Mutating a nanobody against the copper chaperone NosL

The target was NosL, a copper chaperone from Cytophagales; the sequence may cover only one domain.

Target sequence: MKYPINLSIFILIFLFSCTPKPQPINYGEDGCHYCKMTIVDSRYAAEAVTSKSKVYKFDAVECLLNFINENGDTEFSLKLISPFDSEGLTSAESCVYLRTPELPSPMGEYLNGLSDHEFAEELQEKHGGEIYTWNELLKKFGSLPEMNIN

Starting nanobody: QVQLVESGGGLVQAGGSLRLSCAASESIDNFAEVGWFRQAPGPEREFVATIIIKVDLTYYRNSVKGRFTISRDNAKNTVYLQMNNMKPEDTAVYYCAAYEKAPGRGGYAQIYWGQGTQVTVSS

Predicted complex (target, then binder):
């Protein structure tokens, strides 16, 4: 029996090689593609990867949202954040986003991405504000209510 | 201008402890956030610990949780980093950071940095 372990291995190798992949963020060196500032704080950082494997890095979730909204024709394979409450890049869609005037953010919308949904609810209970999903933010960012910071 | 002066760095054996101090030229309550970053040899500066001042919320890099404690003494305009059970990978220059409140909005106007203090953990 002379079959095709070699063909199966060959197919798996090709499929793996075609998948778009994220890049790590070099904090203190990489610049935000949108606002051009140096990315220094992992609690707010974000990344987008196109279907053609182009990688864009951001210093805030707000910058990622603005970039996506201004590039509606671009297909993104990955939309990632480095959440406030954990290290490393994770899916923006798997996180929730707390907006509260008690927790500032680099770009001034008081927007903090959290991977632990229960922790986000605890923060909301203690500090107030609203919790958004990623899809809600994609639709509503730019028209969110003005924050009362007094 | 805001000045931050770190002290307390030095050489410590693995498993040992150090306490870093950051003396600010003004009240800690004037900032949105204060904290510590570190930079090992190489290009990457990394977050270590912070306090969000308005809500007194502390947060830590996962690799230091349970070993490091950030605190402040407002009477002395000072932020501390207590570093316990230190490991060779904690070897770095440690920088104090203070986040200036942006007037009339929720962002940060800028981040003030200290000059850094060297911490070396020998095995």
């Amino acid at each position: 029996m002379k079959y095709p372990i070699n063909l199966s291995i060959f197919i798996l190798i090709f499929l793996f090689s075609c998948t778009p992949k994220p890049q790590p963020i070099n904090y203190g060196e990489d610049g935000c593609h949108y606002c051009k500032m140096t990315i220094v704080d992992s609690r707010y950082a974000a990344e987008a990867v196109t279907s053609k494997s182009k990688v864009y890095k951001f210093d805030a979730v707000e910058c990622l949202l603005n970039f996506i909204n201004e590039n509606g024709d671009t297909e993104f394979s990955l939309k990632l954040i480095s959440p406030f409450d954990s290290e490393g890049l994770t899916s923006a869609e798997s996180c929730v986003y707390l907006r509260t005037p008690e927790l500032p953010s680099p770009m001034g919308e008081y927007l903090n991405g959290l991977s632990d949904h229960e922790f986000a609810e605890e923060l909301q209970e203690k500090h107030g504000g609203e919790i958004y999903t990623w899809n809600e933010l994609l639709k509503k960012f730019g028209s969110l209510p003005e924050m009362n910071i007094n | 201008q805001v000045q931050l002066v770190e002290s307390g760095g030095g050489l410590v054996q693995a498993g040992g402890s150090l306490r870093l101090s950051c003396a600010a030229s003004e009240s800690i309550d004037n900032f949105a956030e204060v904290g510590w970053f570190r930079q090992a040899p190489g290009p990457e500066r990394e977050f270590v610990a912070t306090i969000i001042i308005k809500v007194d919320l502390t947060y830590y890099r996962n690799s230091v949780k349970g070993r490091f404690t950030i605190s402040r003494d407002n009477a002395k305009n000072t932020v501390y980093l207590q570093m316990n059970n230190m490991k060779p990978e904690d070897t770095a220059v440690y920088y104090c950071a203070a986040y200036e409140k942006a007037p009339g909005r929720g962002g940060y106007a800028q981040i003030y940095w200290g000059q850094g203090t060297q911490v070396t953990v020998s095995s």

The site consisted mostly of loops, notably around target residues D41–Y44, F84–E87 and E102–Y110, with helical H127 at one edge. The nanobody, numbered sequentially along its chain, met it with all three CDRs and some framework residues. All structures and binding changes here were computational predictions, not observations. Each mutant was made from, and compared with, the best design so far.

1. A102R+Y108R changed CDR3, where A102 had no steady contact and Y108 hydrogen-bonded to target Y44 and packed against P104, S105 and P106. The modelled interface deteriorated sharply. R102 reached target S105, P106, Y110 and I149, and R108 lay against M37 and M107, but the pose shifted and CDR2 lost hydrogen bonds. Removing the tyrosine may have unseated the binder, though neither mutation was tested alone.

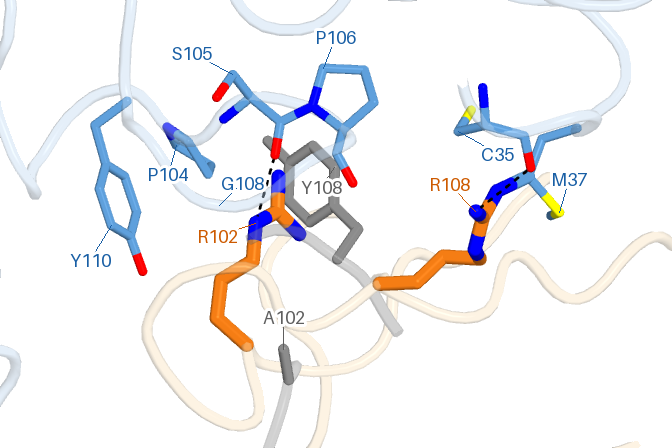
A102R+Y108R near target M37, P104–P106 and Y110, with old side chains gray, new ones orange and target residues blue. Only one of the repeated predictions is pictured each time, with dashes for its possible hydrogen bonds; a bond that most other predictions lack is treated as absent in the text.

2. T50A+G107E replaced a CDR2 threonine that hydrogen-bonded to target R43 and a CDR3 glycine that grazed S105–G108. The modelled interface was essentially unchanged, and the starting design was kept. A50 gave up the hydrogen bond and E107 made little contact, suggesting that the bond was dispensable or offset by gains elsewhere.

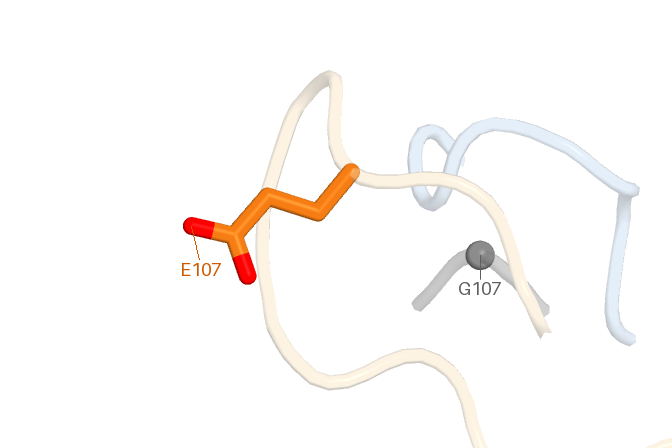
G107E, with no target residue close enough to be drawn.

3. K54E reversed the charge of a CDR2 residue that only brushed target P101 and E102. The modelled interface deteriorated. E54 found no steady partner, and the neighbouring V55 lost target H127. Repulsion from the acidic E102 was a plausible cause.

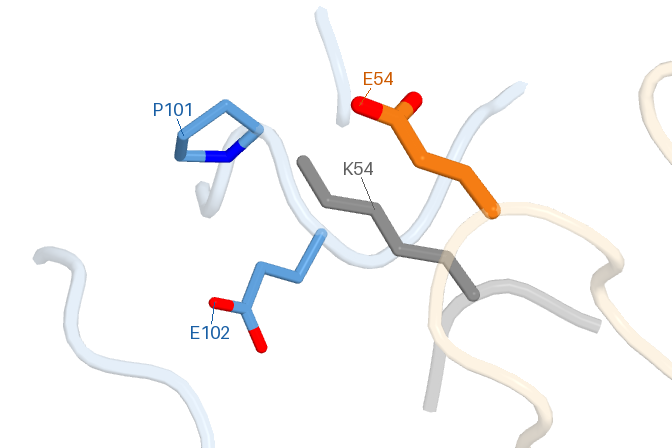
K54E beside target P101 and E102.

4. In T50R+G106Y, the old residues hydrogen-bonded to target R43 and, through the glycine backbone, to target Y110. A large deterioration of the modelled interface followed, with no reliable pose to inspect. An arginine might have crowded and repelled R43, or a tyrosine might not have fitted the glycine's place in CDR3.

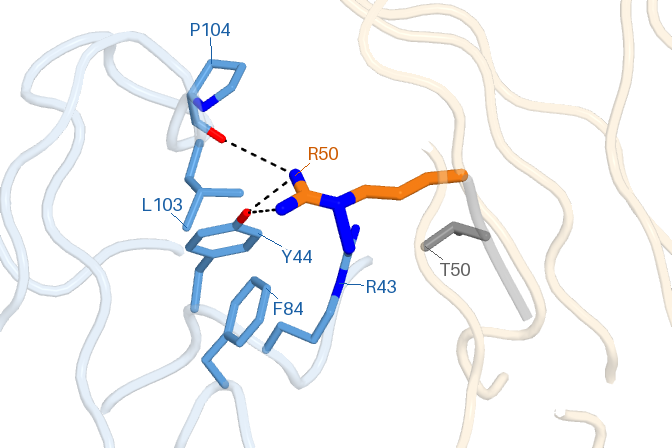
T50R among target R43, Y44, F84, L103 and P104.

5. I52Y altered a CDR2 residue packed against target F84 and P104. The modelled interface improved, making this the best design so far. Y52 kept that packing, added target L103 and hydrogen-bonded to R43 and Y44. Binder Y99 also bonded to R43, while T50 let go of it. Tyrosine probably suited this mixed pocket by offering a ring to its nonpolar wall and a hydroxyl to its polar side.

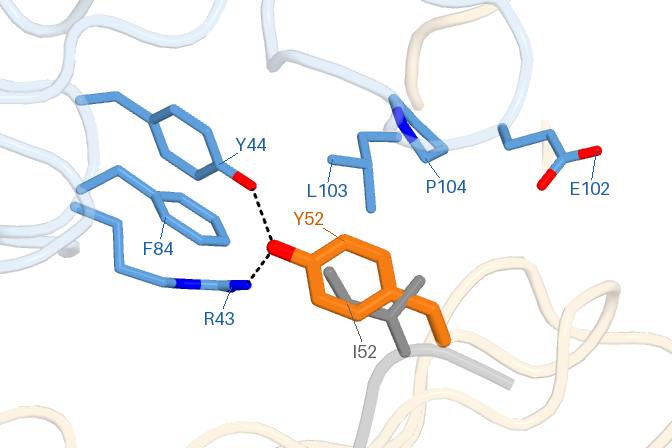
I52Y among target R43, Y44, F84, L103 and P104.

6. Y52Q replaced the tyrosine that now linked target R43 and Y44 with F84, L103 and P104. The modelled interface deteriorated greatly. Q52 packed only against L103, and the salt bridge from binder R61 to target E87 disappeared. The flexible amide apparently reproduced neither the ring's packing nor the hydroxyl's bonds.

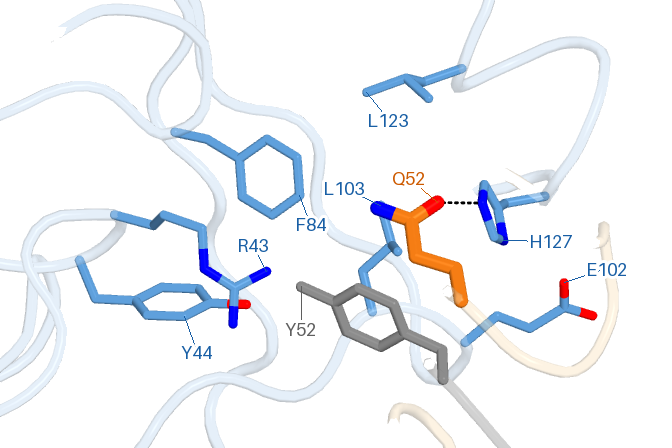
Y52Q near target R43, Y44, F84 and L103.

7. Y52H put a smaller ring in place of the same tyrosine, with its hydrogen bonds to target R43 and Y44. Here the modelled interface deteriorated. H52 retained only L103, although binder T50 regained R43. Histidine was probably too short to span the pocket.

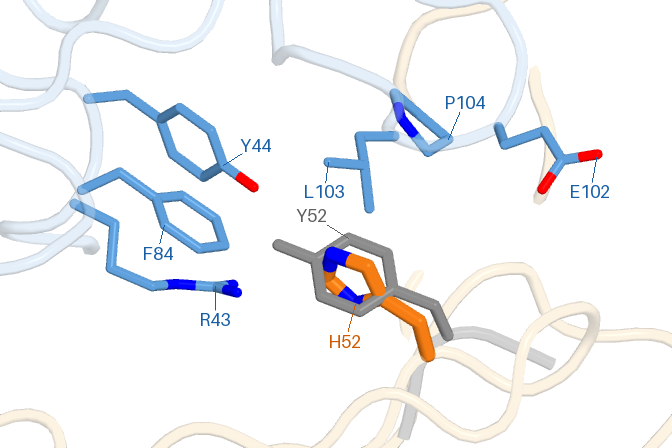
Y52H near target R43, Y44, F84, L103 and P104.

8. A102R+A109Q lengthened two CDR3 alanines that had no steady target contact. The modelled interface improved, and both mutations joined I52Y in the best design so far. R102 packed against target P104 and Y110, while Q109 lay on P106 and formed a backbone-to-backbone hydrogen bond with it. Binder R105 also gained bonds to the backbone of target L144 and P145. Broader CDR3 contact probably helped, but the credit could not be divided between the mutations.

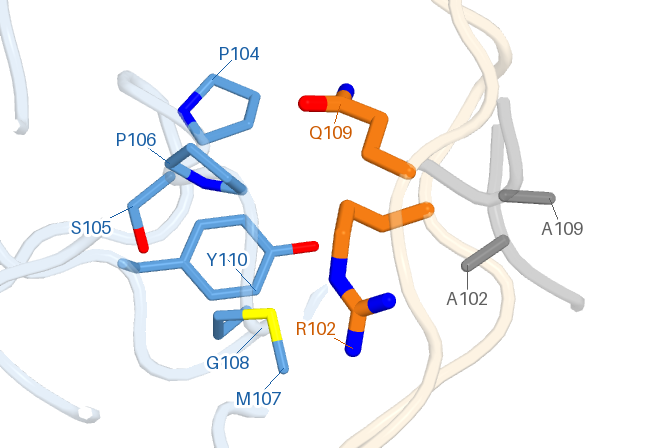
A102R+A109Q along target P104–G108 and Y110.

9. Y52L exchanged the tyrosine, packed on target F84, L103 and P104, for a purely nonpolar side chain. The result was a much deteriorated modelled interface. L52 touched only L103, and binder V55 and Y59 lost their contacts with target H127 and F119, respectively. Leucine could not supply the hydrogen bonds, and its shape apparently suited the pocket poorly.

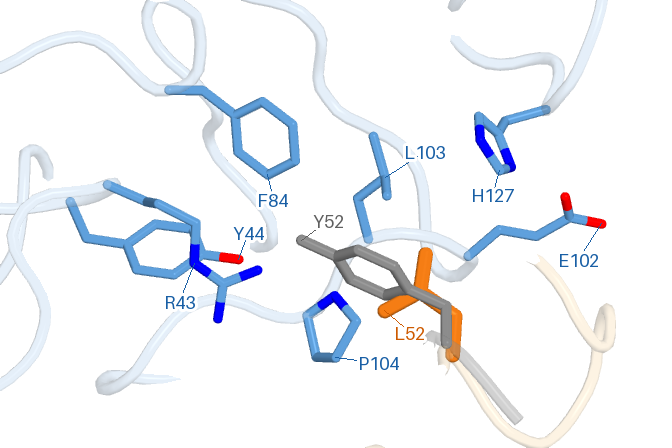
Y52L near target R43, Y44, F84, L103 and P104.

10. Y52R placed a positive charge where the tyrosine had bonded to target R43 and Y44. The modelled interface deteriorated severely and the pose changed. R52 now formed a salt bridge with target D59 and contacted M37, T38 and P106. The original pocket probably could not accommodate a long cation beside R43.

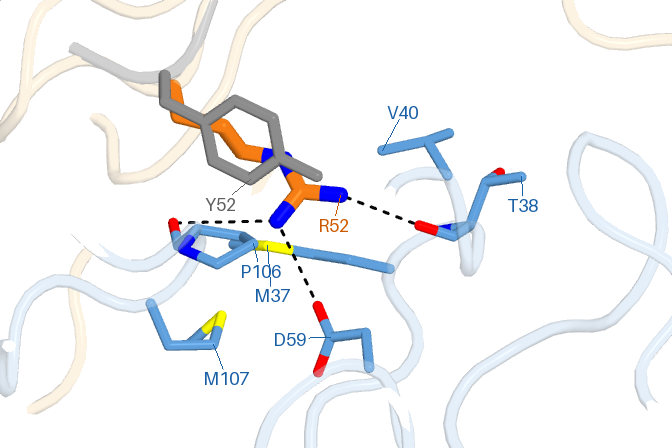
Y52R with target M37, T38, D59 and P106.

11. G104R added a side chain at a CDR3 position that scarcely reached target E146. The modelled interface held level, and the mutation was not kept. R104 only skimmed target M107, G108 and E146, forming no salt bridge, so the position seemed peripheral.

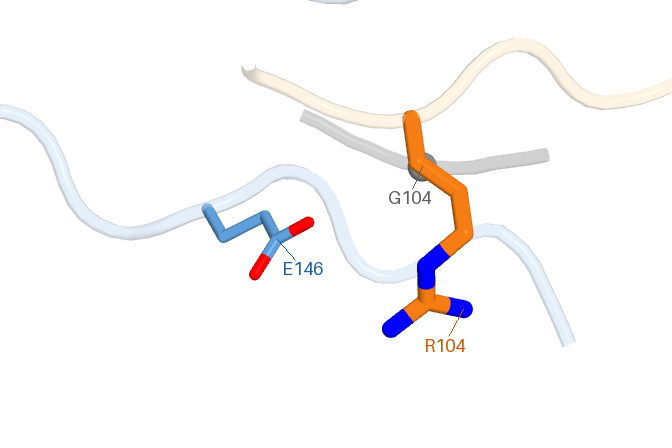
G104R near target E146.

12. Y59K removed a CDR2 ring that packed against target F84 and F119 and hydrogen-bonded to the F84 backbone. This mutant's modelled interface deteriorated. K59 preserved the hydrogen bond but lay against target R43 instead of the phenylalanines. Lost aromatic packing and the proximity of like charges were likely costs.

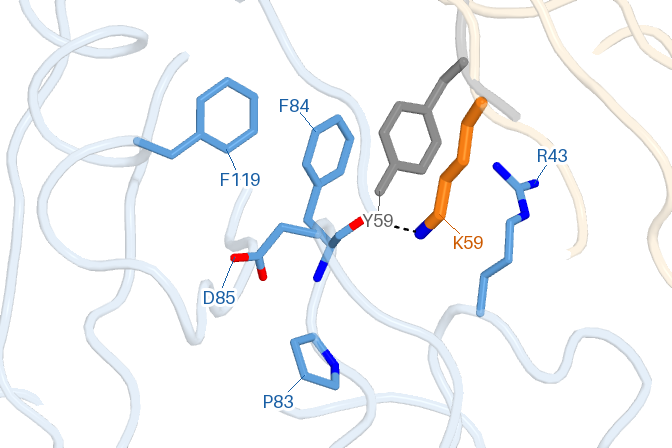
Y59K near target R43, F84 and F119.

13. R105P replaced a CDR3 arginine that formed a salt bridge with target E109 and hydrogen bonds with L144, P145 and E146, despite lying near target R99. The modelled interface deteriorated markedly. P105 was left just grazing E146. With no charge or hydrogen-bond donor, proline could not maintain that network, and it may also have distorted the loop.

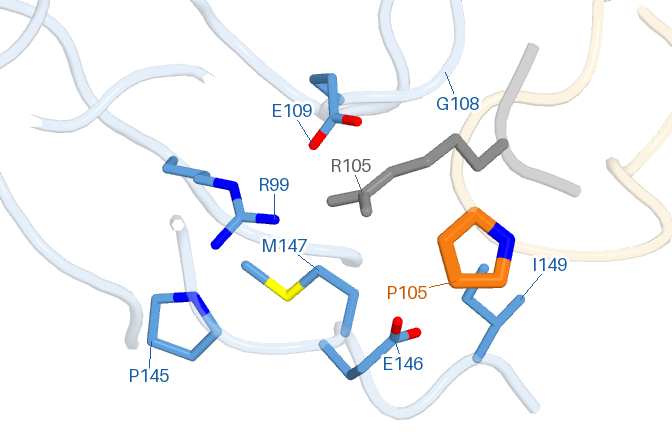
R105P near target R99, E109, P145 and E146.

14. G104A added a methyl group to the glycine in faint contact with target E146. No appreciable change appeared in the modelled interface, so glycine stayed. A104 only brushed target M107 and G108. As with arginine, the side chain seemed to have little to engage.

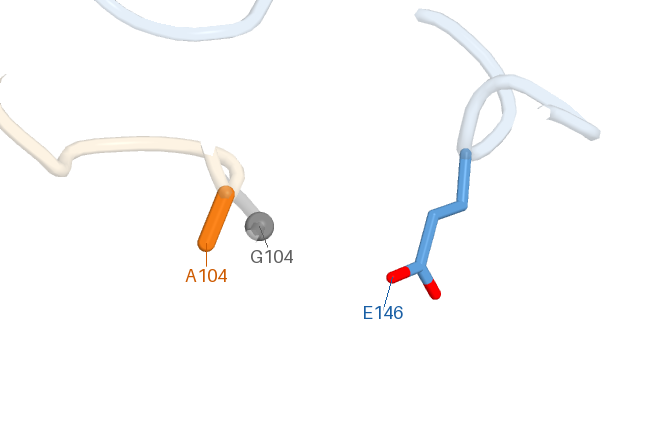
G104A near target E146.

15. E33S+Y108R removed the CDR1 salt bridge to target R43 and the CDR3 ring that by now rested on target M37. The modelled interface deteriorated heavily, and no dependable pose emerged. Either loss could have been responsible. Both mutants containing Y108R had fared badly, but each carried a second mutation.

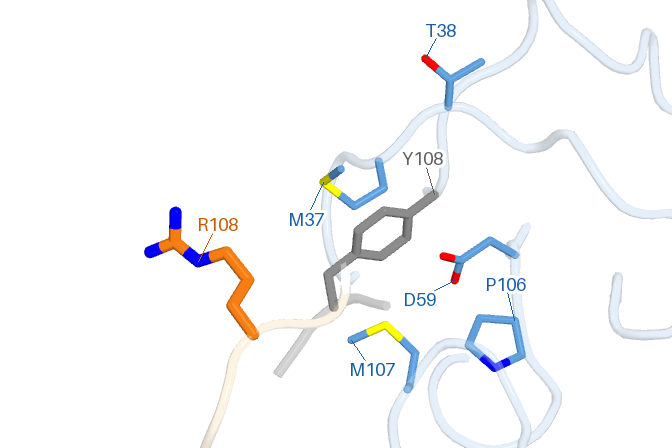
Y108R near target M37, T38, D59, P106 and M107.

16. V55I slightly enlarged a CDR2 residue packed against target E102 and H127. The modelled interface improved, and this became the best design so far. I55 kept the same partners, while binder K54 gained a salt bridge to E102 and binder R102 moved from target Y110 to I149. The extra carbon may have filled this edge more snugly. The salt bridge alone was an unlikely explanation, since it had also appeared with G104A without benefit.

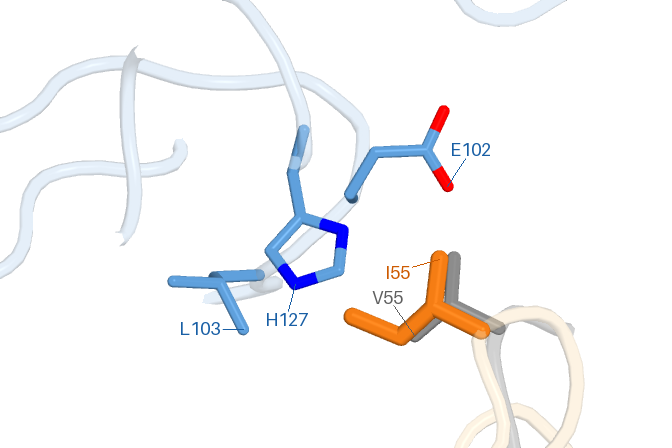
V55I beside target E102, L103 and H127.

17. Y52N substituted a short amide for the tyrosine bonded to target R43 and Y44 and packed on F84, L103 and P104. The modelled interface stayed about the same, and tyrosine was retained. N52 hydrogen-bonded to the backbone of target E102, binder T50 regained R43, and binder L57 packed on target F84 and L123 as Y59 lost its hold. This rearrangement may have compensated, although the contacts did not fully explain why asparagine fared so much better than glutamine, and only this mutant at position 52 also carried I55.

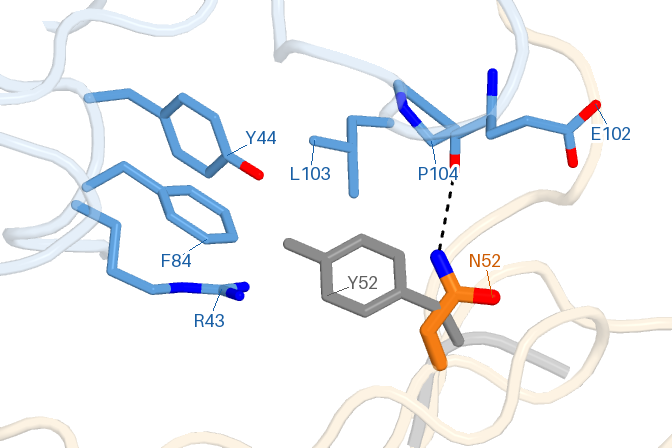
Y52N near target R43, Y44, F84, E102, L103 and P104.

The best design overall was I52Y+V55I+A102R+A109Q. Its modelled interface was confidently predicted and greatly improved over the start.

Final nanobody: QVQLVESGGGLVQAGGSLRLSCAASESIDNFAEVGWFRQAPGPEREFVATIYIKIDLTYYRNSVKGRFTISRDNAKNTVYLQMNNMKPEDTAVYYCAAYEKRPGRGGYQQIYWGQGTQVTVSS

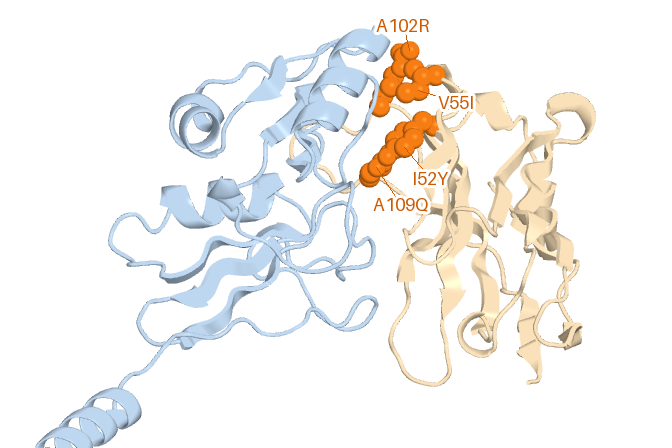
The final complex, with the target pale blue, the binder pale orange and side chains that differ from the start as orange spheres.

Against NosL, the predictions favored a binder that surrounded target R43 with an acid and hydroxyl groups, supplied by E33, Y52 and Y99, with framework F47 and F37 packing on target R43 and D41. Tyrosine at binder position 52 served both the polar and nonpolar sides of its pocket, and among its replacements only asparagine kept pace. CDR2 also did best with a ring at 59 against target F84 and F119, isoleucine at 55 against H127, and lysine rather than glutamate at 54 beside E102.

In CDR3, the predictions favored arginine at 105 for target E109 and the L144–E146 backbone, and R102 with Q109 as a pair. Position 104 tolerated small and large side chains without gain. They argued against leucine, glutamine, histidine or arginine at 52, lysine at 59 and proline at 105. Y108R, E33S, T50R and G106Y were also best avoided, though the evidence against them came only from double mutants.